Student: How does the starting nanobody sit on its target, the Methylobacterium HTH-type transcriptional activator Btr?

Target: MLERGGGGGALTSSQRVSVAPAHVRRAEEYIRAHLDSVLSLPHLAEKAGSSMRSLQEGFRQFRDSTISDFILAQRLDRWRALILASDPEAKVGDLALSVGLGHLGRAAAAYRDRFGEAPSQTLRQRRR

Starting design: EVQLVESGGGLVQAGGSLRLSCVASGININNNFYAWYRQPPGNERDWVATIVKELIWRADSVKGRFTVSRDNAKNTLYLQMNSLEPEDTATYYCWDILRFIWGQGTLVTVSS

Co-folded model of the target and the binder:
């Protein structure tokens, strides 16, 4: 019988970021390593050693996110990273495709929502 | 578990050459996205070069002088630096772009 005295009201949001279960962590690692590939829920569940439902619940509970939204956020972060680490003549659309962002209009809207500027603006500001 | 370890830094005379290595462990570097960055003393980190599959991009300041290559058998990324200038003095980092993992860096000092 485990007796854990809860600290209660002193917890911060950073202290509430608990270690996710192993299957969630394994899926996250796989996602980050394969962002340039098609990522399907059945395959992710297999790689995580989990059922699809358990994996979806784990992301909701421990990451406050759907798996699809998590993947999108990871791809957008890498798109920005590539824009910042690219040749002046690189095209932002080609960079998006390279990290698995296939619908460029939707990707650009999501990028703007996440970063507060368009991908092309990031590229122009970086080239100074 | 996944680590990037840079090596090959040191003191070199202006005009000289140096080859940096970034050895990956816990992953294979093939088909992954890598960059070299550098941080001059007292300054922000600057992009140096990127390798994505067969594509190589380099900052204008290093074009013609620096080359990036990959040896998949040794799981190693290289930065060949030629015609070094004092302005190239910095700590050089390799970066796994997909995993957002940085190495610990290797110091390059270019003296006049």
């Amino acid at each position: 019988m485990l007796e854990r005295g809860g600290g209660g009201g002193a917890l911060t949001s950073s202290q509430r970021v608990s270690v996710a279960p192993a299957h969630v962590r394994r899926a996250e690692e796989y996602i980050r390593a394969h962002l340039d590939s098609v990522l399907s829920l059945p395959h992710l569940a297999e790689k995580a050693g989990s059922s699809m439902r358990s994996l979806q619940e784990g992301f909701r509970q421990f990451r406050d996110s759907t798996i699809s939204d998590f993947i999108l956020a990871q791809r957008l972060d890498r798109w920005r990273a590539l824009i910042l680490a690219s040749d002046p003549e690189a095209k932002v659309g080609d960079l998006a495709l390279s990290v698995g962002l296939g619908h460029l209009g939707r990707a650009a809207a999501a990028y703007r929502d996440r970063f507060g500027e368009a991908p092309s603006q990031t590229l122009r500001q970086r080239r100074r | 578990e996944v680590q990037l370890v840079e090596s090959g830094g040191g003191l070199v005379q202006a005009g000289g050459s140096l080859r940096l290595s970034c050895v990956a462990s816990g992953i294979n570097i093939n088909n992954n996205f890598y960059a070299w960055y550098r941080q001059p003393p007292g300054n922000e980190r600057d992009w140096v070069a990127t390798i994505v599959k067969e594509l190589i991009w380099r900052a204008d300041s290093v074009k013609g002088r620096f080359t990036v290559s990959r040896d998949n058998a040794k799981n190693t990324l290289y930065l060949q630096m030629n015609s070094l200038e004092p302005e190239d003095t910095a700590t050089y980092y390799c970066w796994d772009i997909l995993r957002f993992i940085w190495g610990q860096g290797t110091l390059v000092t270019v003296s006049s």

Tutor: Numbering each chain sequentially, CDR3 residues 95 to 100 lie against helical Btr residues, notably Asp77, Arg78, Ala81 and Leu82. CDR2 and the framework meet Btr's loop from Ala85 to Asp87. All structures and binding outcomes here are computed predictions, not measurements.

Student: What happens with p.Thr50Trp in CDR2, plus p.Leu98Trp and p.Phe100Asn in CDR3?

Tutor: This variant is a far poorer predicted binder, with no reliable placement on Btr. Thr50 and Leu98 originally hydrogen-bond to Btr's Ala85 and Arg78, while Phe100 covers Asp77, Arg78 and Ala81. Added bulk or the lost ring could be responsible.

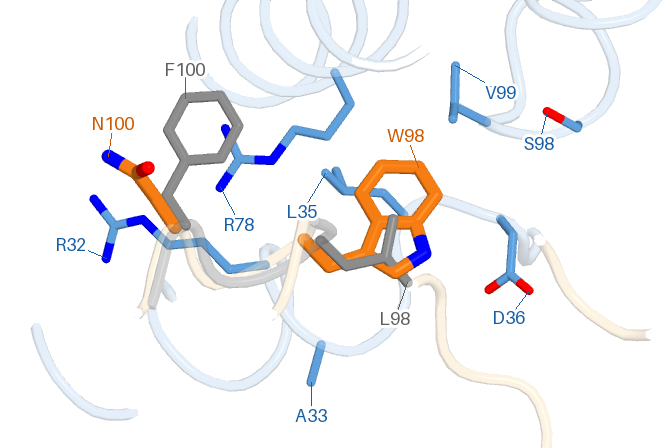
The replacements p.Leu98Trp and p.Phe100Asn are overlaid on the earlier pose near Btr's Leu35 and Arg78, with old side chains gray, new ones orange and target residues blue. In every panel, a dashed line is a polar contact in that particular model; the text follows the consensus of the predictions, so the two can differ.

Student: And p.Trp57Phe in CDR2 with p.Leu98Ile?

Tutor: They are predicted to impair binding severely, leaving the docking uncertain. Trp57 spans Btr's Ser86, Asp87 and Leu95. A smaller ring may cover less, or isoleucine's branching may disturb the backbone bond at 98.

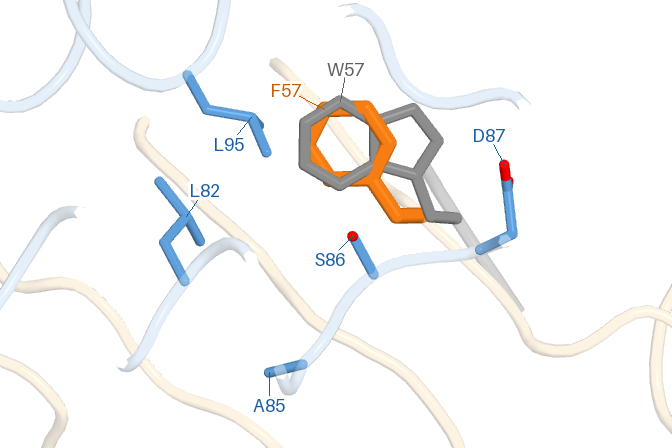
Here p.Trp57Phe appears beside Btr's Ser86, Asp87 and Leu95.

Student: What about p.Arg99Tyr alone, in CDR3?

Tutor: It makes a much poorer predicted binder, without a dependable pose. Arg99 rests against Btr's Ala33, a modest contact that does not explain so large an effect.

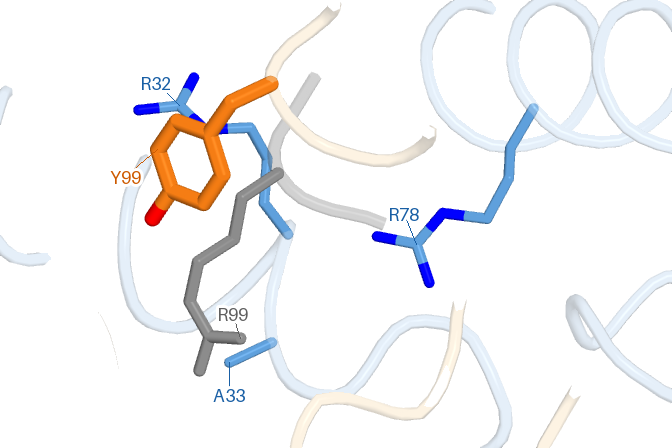
The replacement p.Arg99Tyr is shown with Btr's Arg32, Ala33 and Arg78.

Student: How do p.Trp57Ser and p.Phe100Glu fare?

Tutor: The pair is predicted to impair binding greatly, and no convincing complex emerges. Both replacements remove rings that lie against Btr, so lost nonpolar contact is a plausible cause.

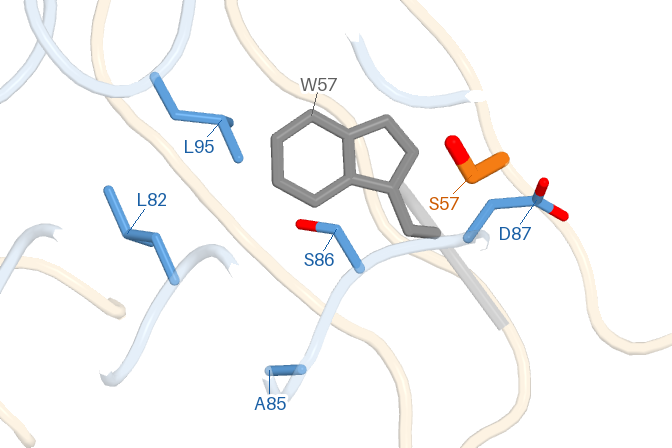
Btr's Ser86, Asp87 and Leu95 accompany p.Trp57Ser.

Student: What does p.Asn31Arg do in CDR1?

Tutor: It is predicted to improve binding. Asn31 has no consistent partner, whereas the longer, positive arginine forms a salt bridge with Btr's Asp36 and a hydrogen bond with Ser37, which probably explains the gain. The binder's Leu98 also meets Btr's Leu35. This becomes the best design so far.

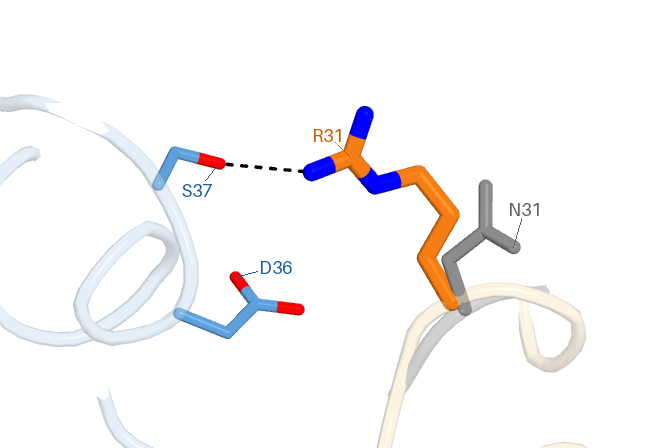
The view shows p.Asn31Arg with Btr's Asp36 and Ser37.

Student: Building on that, what about p.Leu98Phe and p.Phe100Trp?

Tutor: The result is a better predicted binder, and both carry forward. Phe98 keeps its backbone bond to Btr's Arg78 and extends from Leu35 to Asp36 and Val99. Trp100 covers the same residues as Phe100. The binder's Ile97 gains contact and a backbone bond with Arg78, though Trp47 loses a hydrogen bond and Lys63 a salt bridge. The larger rings may fill the surface better, but their contributions cannot be separated.

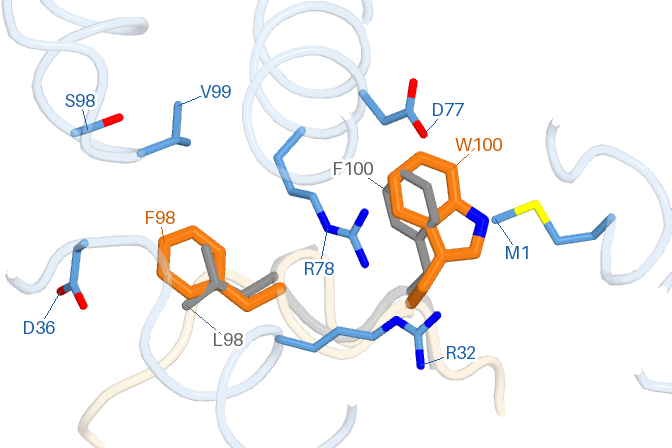
Both p.Leu98Phe and p.Phe100Trp appear with Btr's Asp36, Asp77, Arg78 and Val99.

Student: And p.Phe98Leu with p.Trp100Leu?

Tutor: Against the best design so far, they are predicted to impair binding sharply. Leu98 retains only the backbone bond, and Leu100 touches only Btr's Arg78. New contacts from the binder's Phe33, Tyr37 and Trp47 apparently cannot offset the reduced coverage.

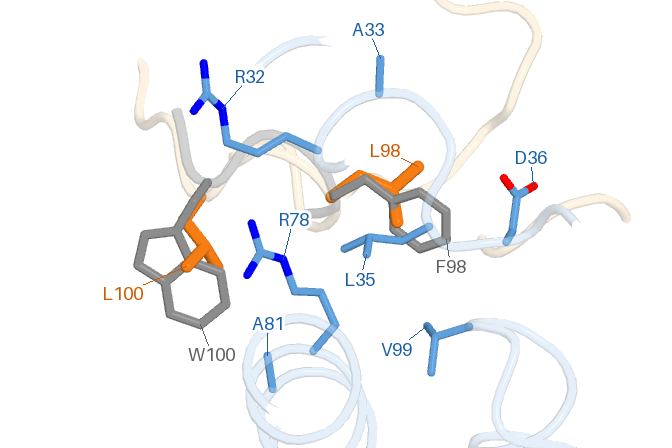
The replacements p.Phe98Leu and p.Trp100Leu are drawn with Btr's Leu35, Arg78 and Ala81.

Student: What comes of p.Tyr34Leu in CDR1, p.Arg58Tyr in CDR2 and p.Trp100Glu?

Tutor: That variant is a far poorer predicted binder and cannot be placed reliably. Of the three original residues, only Trp100 consistently touches Btr, making its loss the natural suspect, though the others might support the nanobody's fold.

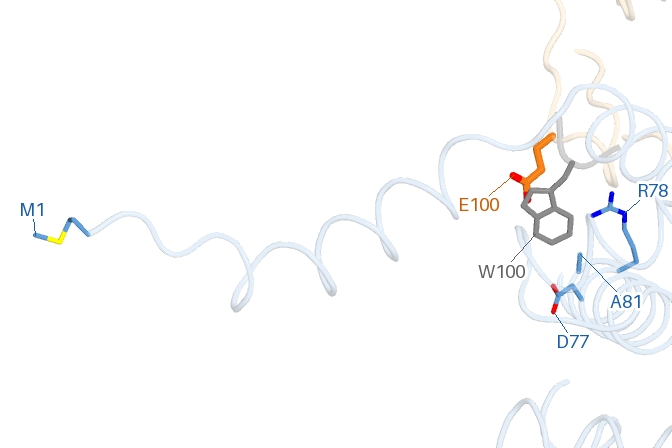
Here p.Trp100Glu is seen with Btr's Asp77, Arg78 and Ala81.

Student: How about p.Ile27Arg, p.Asn28Phe and p.Phe33His, all in CDR1?

Tutor: Together they are predicted to improve binding, giving a new best design so far. Arg27 forms a salt bridge with Btr's Glu29, which isoleucine cannot, while position 28 remains without a partner. Like Phe33, His33 lies against Btr's Leu82, but its polar ring also hydrogen-bonds to the Ser98 backbone. The binder's Lys63 regains its bridge to Asp87. Any of these polar links may contribute.

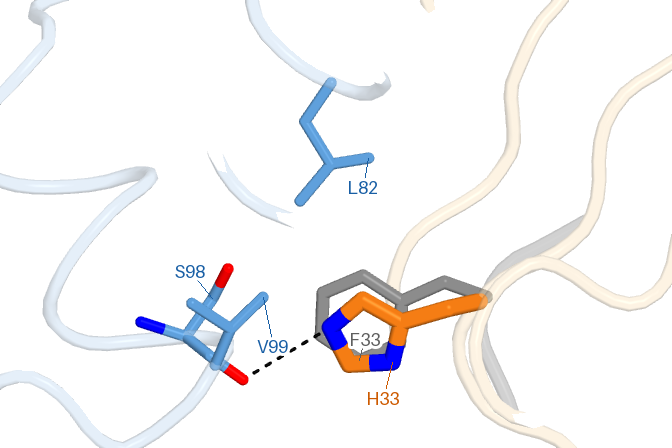
The replacement p.Phe33His sits with Btr's Leu82, Ser98 and Val99.

Student: What follows from p.Phe98Leu with p.Trp100Glu?

Tutor: A much poorer predicted binder. Glu100 forms a salt bridge with Btr's Arg78 but leaves Asp77 and Ala81, while Leu98 gives up Leu35, Asp36 and Val99. One charge pair seems a poor exchange for two rings.

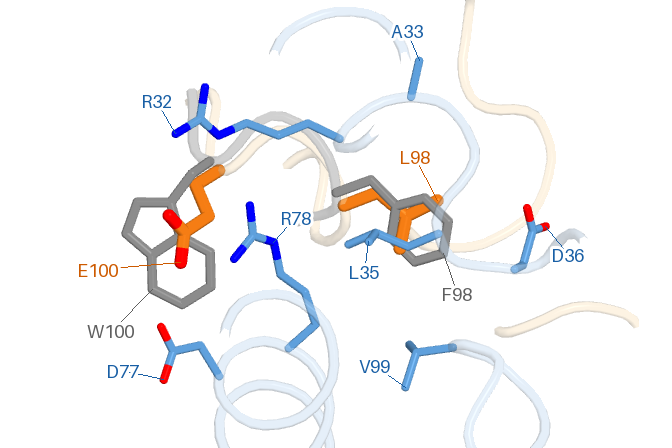
Btr's Leu35, Asp77, Arg78 and Val99 are shown with p.Phe98Leu and p.Trp100Glu.

Student: And p.Phe98Asn by itself?

Tutor: This replacement is predicted to impair binding heavily. Asn98 keeps the backbone bond and touches Btr's Leu82, but loses the ring's three partners. The nanobody repositions, breaking the polar links from its Arg27 and His33. Phe98 therefore seems to steady the wider interface.

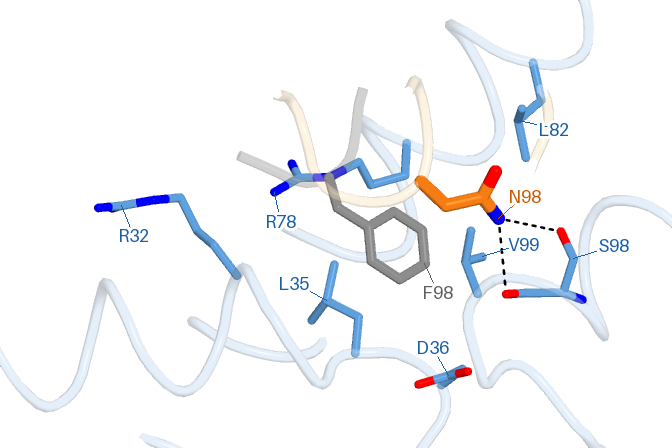
The view shows p.Phe98Asn with Btr's Leu35, Asp36, Arg78 and Leu82.

Student: What about p.Phe98Met with p.Trp100Arg?

Tutor: They give a far poorer predicted binder with no trustworthy pose. Flexible methionine may not reproduce the flat ring's fit, and Arg100 could be repelled by Btr's Arg78.

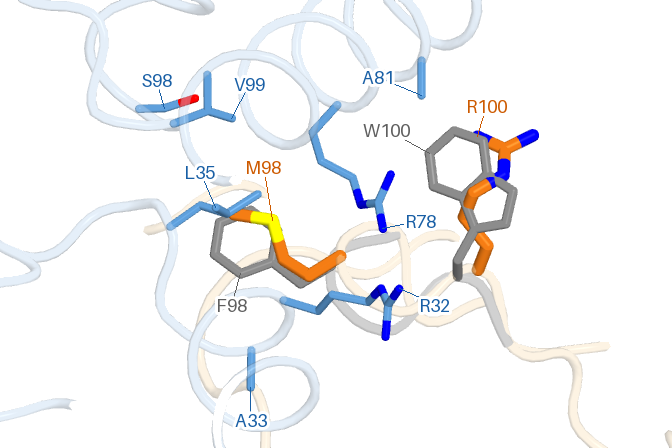
Both p.Phe98Met and p.Trp100Arg appear with Btr's Leu35, Arg78 and Ala81.

Student: How does p.Phe98Ser fare?

Tutor: It too is predicted to impair binding greatly. Small, polar serine keeps just the backbone bond to Btr's Arg78. Again the nanobody moves, and its Arg27 and His33 lose their polar links, suggesting that the backbone bond alone cannot hold the arrangement.

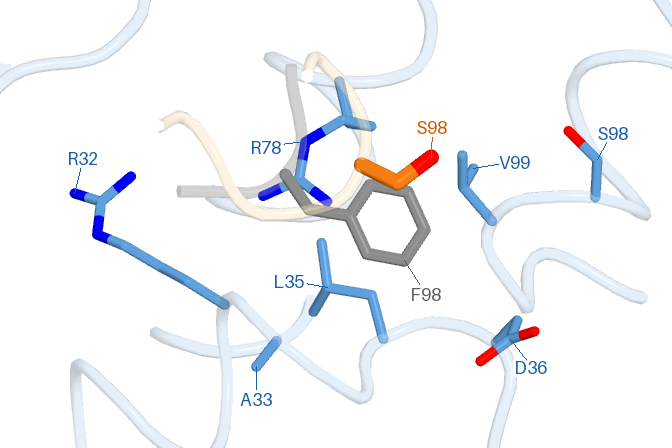
Here p.Phe98Ser is drawn with Btr's Leu35, Asp36, Arg78 and Val99.

Student: And p.Asn32His in CDR1, with p.Val52Asn and p.Trp57His in CDR2?

Tutor: Predicted binding is about unchanged, so the best design so far stays. Asn32 only grazes Btr's Asp36, whereas His32 hydrogen-bonds to the Ala33 backbone. Position 52 loses faint contacts with Btr's Leu82 and Ser98, and His57 trades Leu95 for hydrogen bonds to Asp87. The nanobody shifts and loses the Arg27 and His33 links, so gains and losses may cancel.

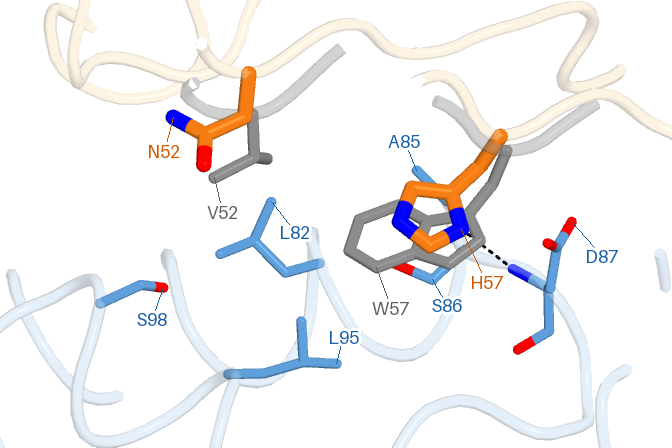
The replacements p.Trp57His and p.Val52Asn appear with Btr's Leu82, Asp87 and Leu95.

Student: What happens with p.Asn32Asp, p.Thr50Tyr and, in CDR3, p.Ile97Phe?

Tutor: The combination is predicted to impair binding severely, and its placement is uncertain. Asp32 could be repelled by Btr's Asp36, while the rings might crowd Thr50's site at Ala85 or Ile97's at Arg78. No single culprit can be identified.

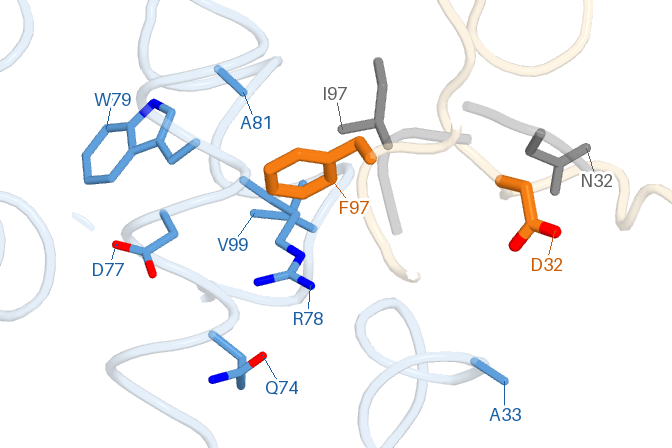
Overlaid on the earlier pose, p.Ile97Phe and p.Asn32Asp are shown with Btr's Ala33, Arg78 and Ala81.

Student: And p.His33Asp?

Tutor: It is a much poorer predicted binder. Asp33 loses both Btr's Leu82 and the Ser98 backbone, despite new contacts elsewhere from the binder's Glu1 and Lys53. A short, charged side chain probably suits this partly nonpolar site badly.

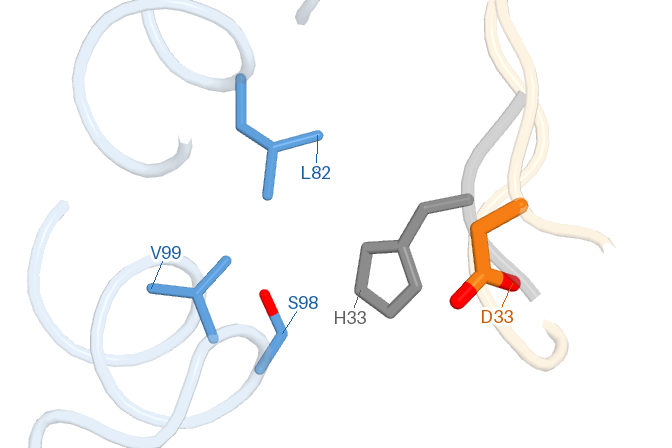
Btr's Leu82, Ser98 and Val99 accompany p.His33Asp.

Student: Which design is best overall?

Tutor: The one carrying p.Ile27Arg, p.Asn28Phe, p.Asn31Arg, p.Phe33His, p.Leu98Phe and p.Phe100Trp. It is a far better predicted binder than the start, with a confidently modelled interface.

Final design: EVQLVESGGGLVQAGGSLRLSCVASGRFINRNHYAWYRQPPGNERDWVATIVKELIWRADSVKGRFTVSRDNAKNTLYLQMNSLEPEDTATYYCWDIFRWIWGQGTLVTVSS

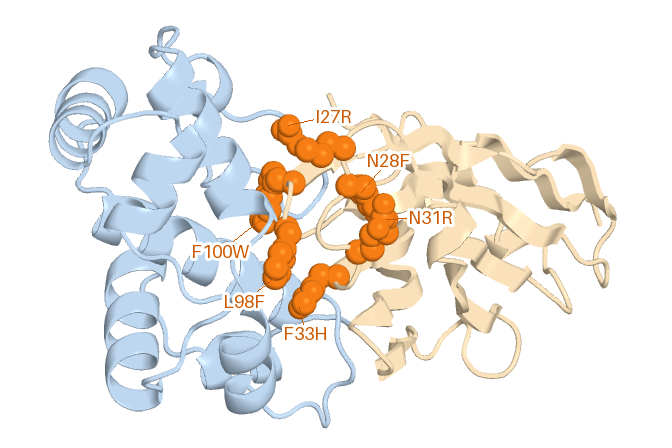
The whole final complex shows Btr in pale blue, the binder in pale orange and side chains differing from the start as orange spheres.

Student: What does this target want from a binder?

Tutor: The predictions favor two CDR3 rings: Phe98 against Btr's Leu35, Asp36 and Val99, and Trp100 over Asp77, Arg78 and Ala81, with the binder's backbone at 97 and 98 bonded to Arg78. Position 33 suits a ring beside Btr's Leu82, with histidine adding a hydrogen bond. Around these, the binder's Trp47, Thr50, Trp57 and Lys63 hold Btr's loop, although His57 is tolerated in one combination.

They also favor CDR1 arginines near Btr's acidic Glu29 and Asp36, though Arg31's salt bridge is not among the final design's main contacts. They disfavor small polar residues at 98, aspartate at 33 and tyrosine at 99. Nonaromatic residues at 100 and bulky rings at 50 also look risky, but appear only alongside other replacements.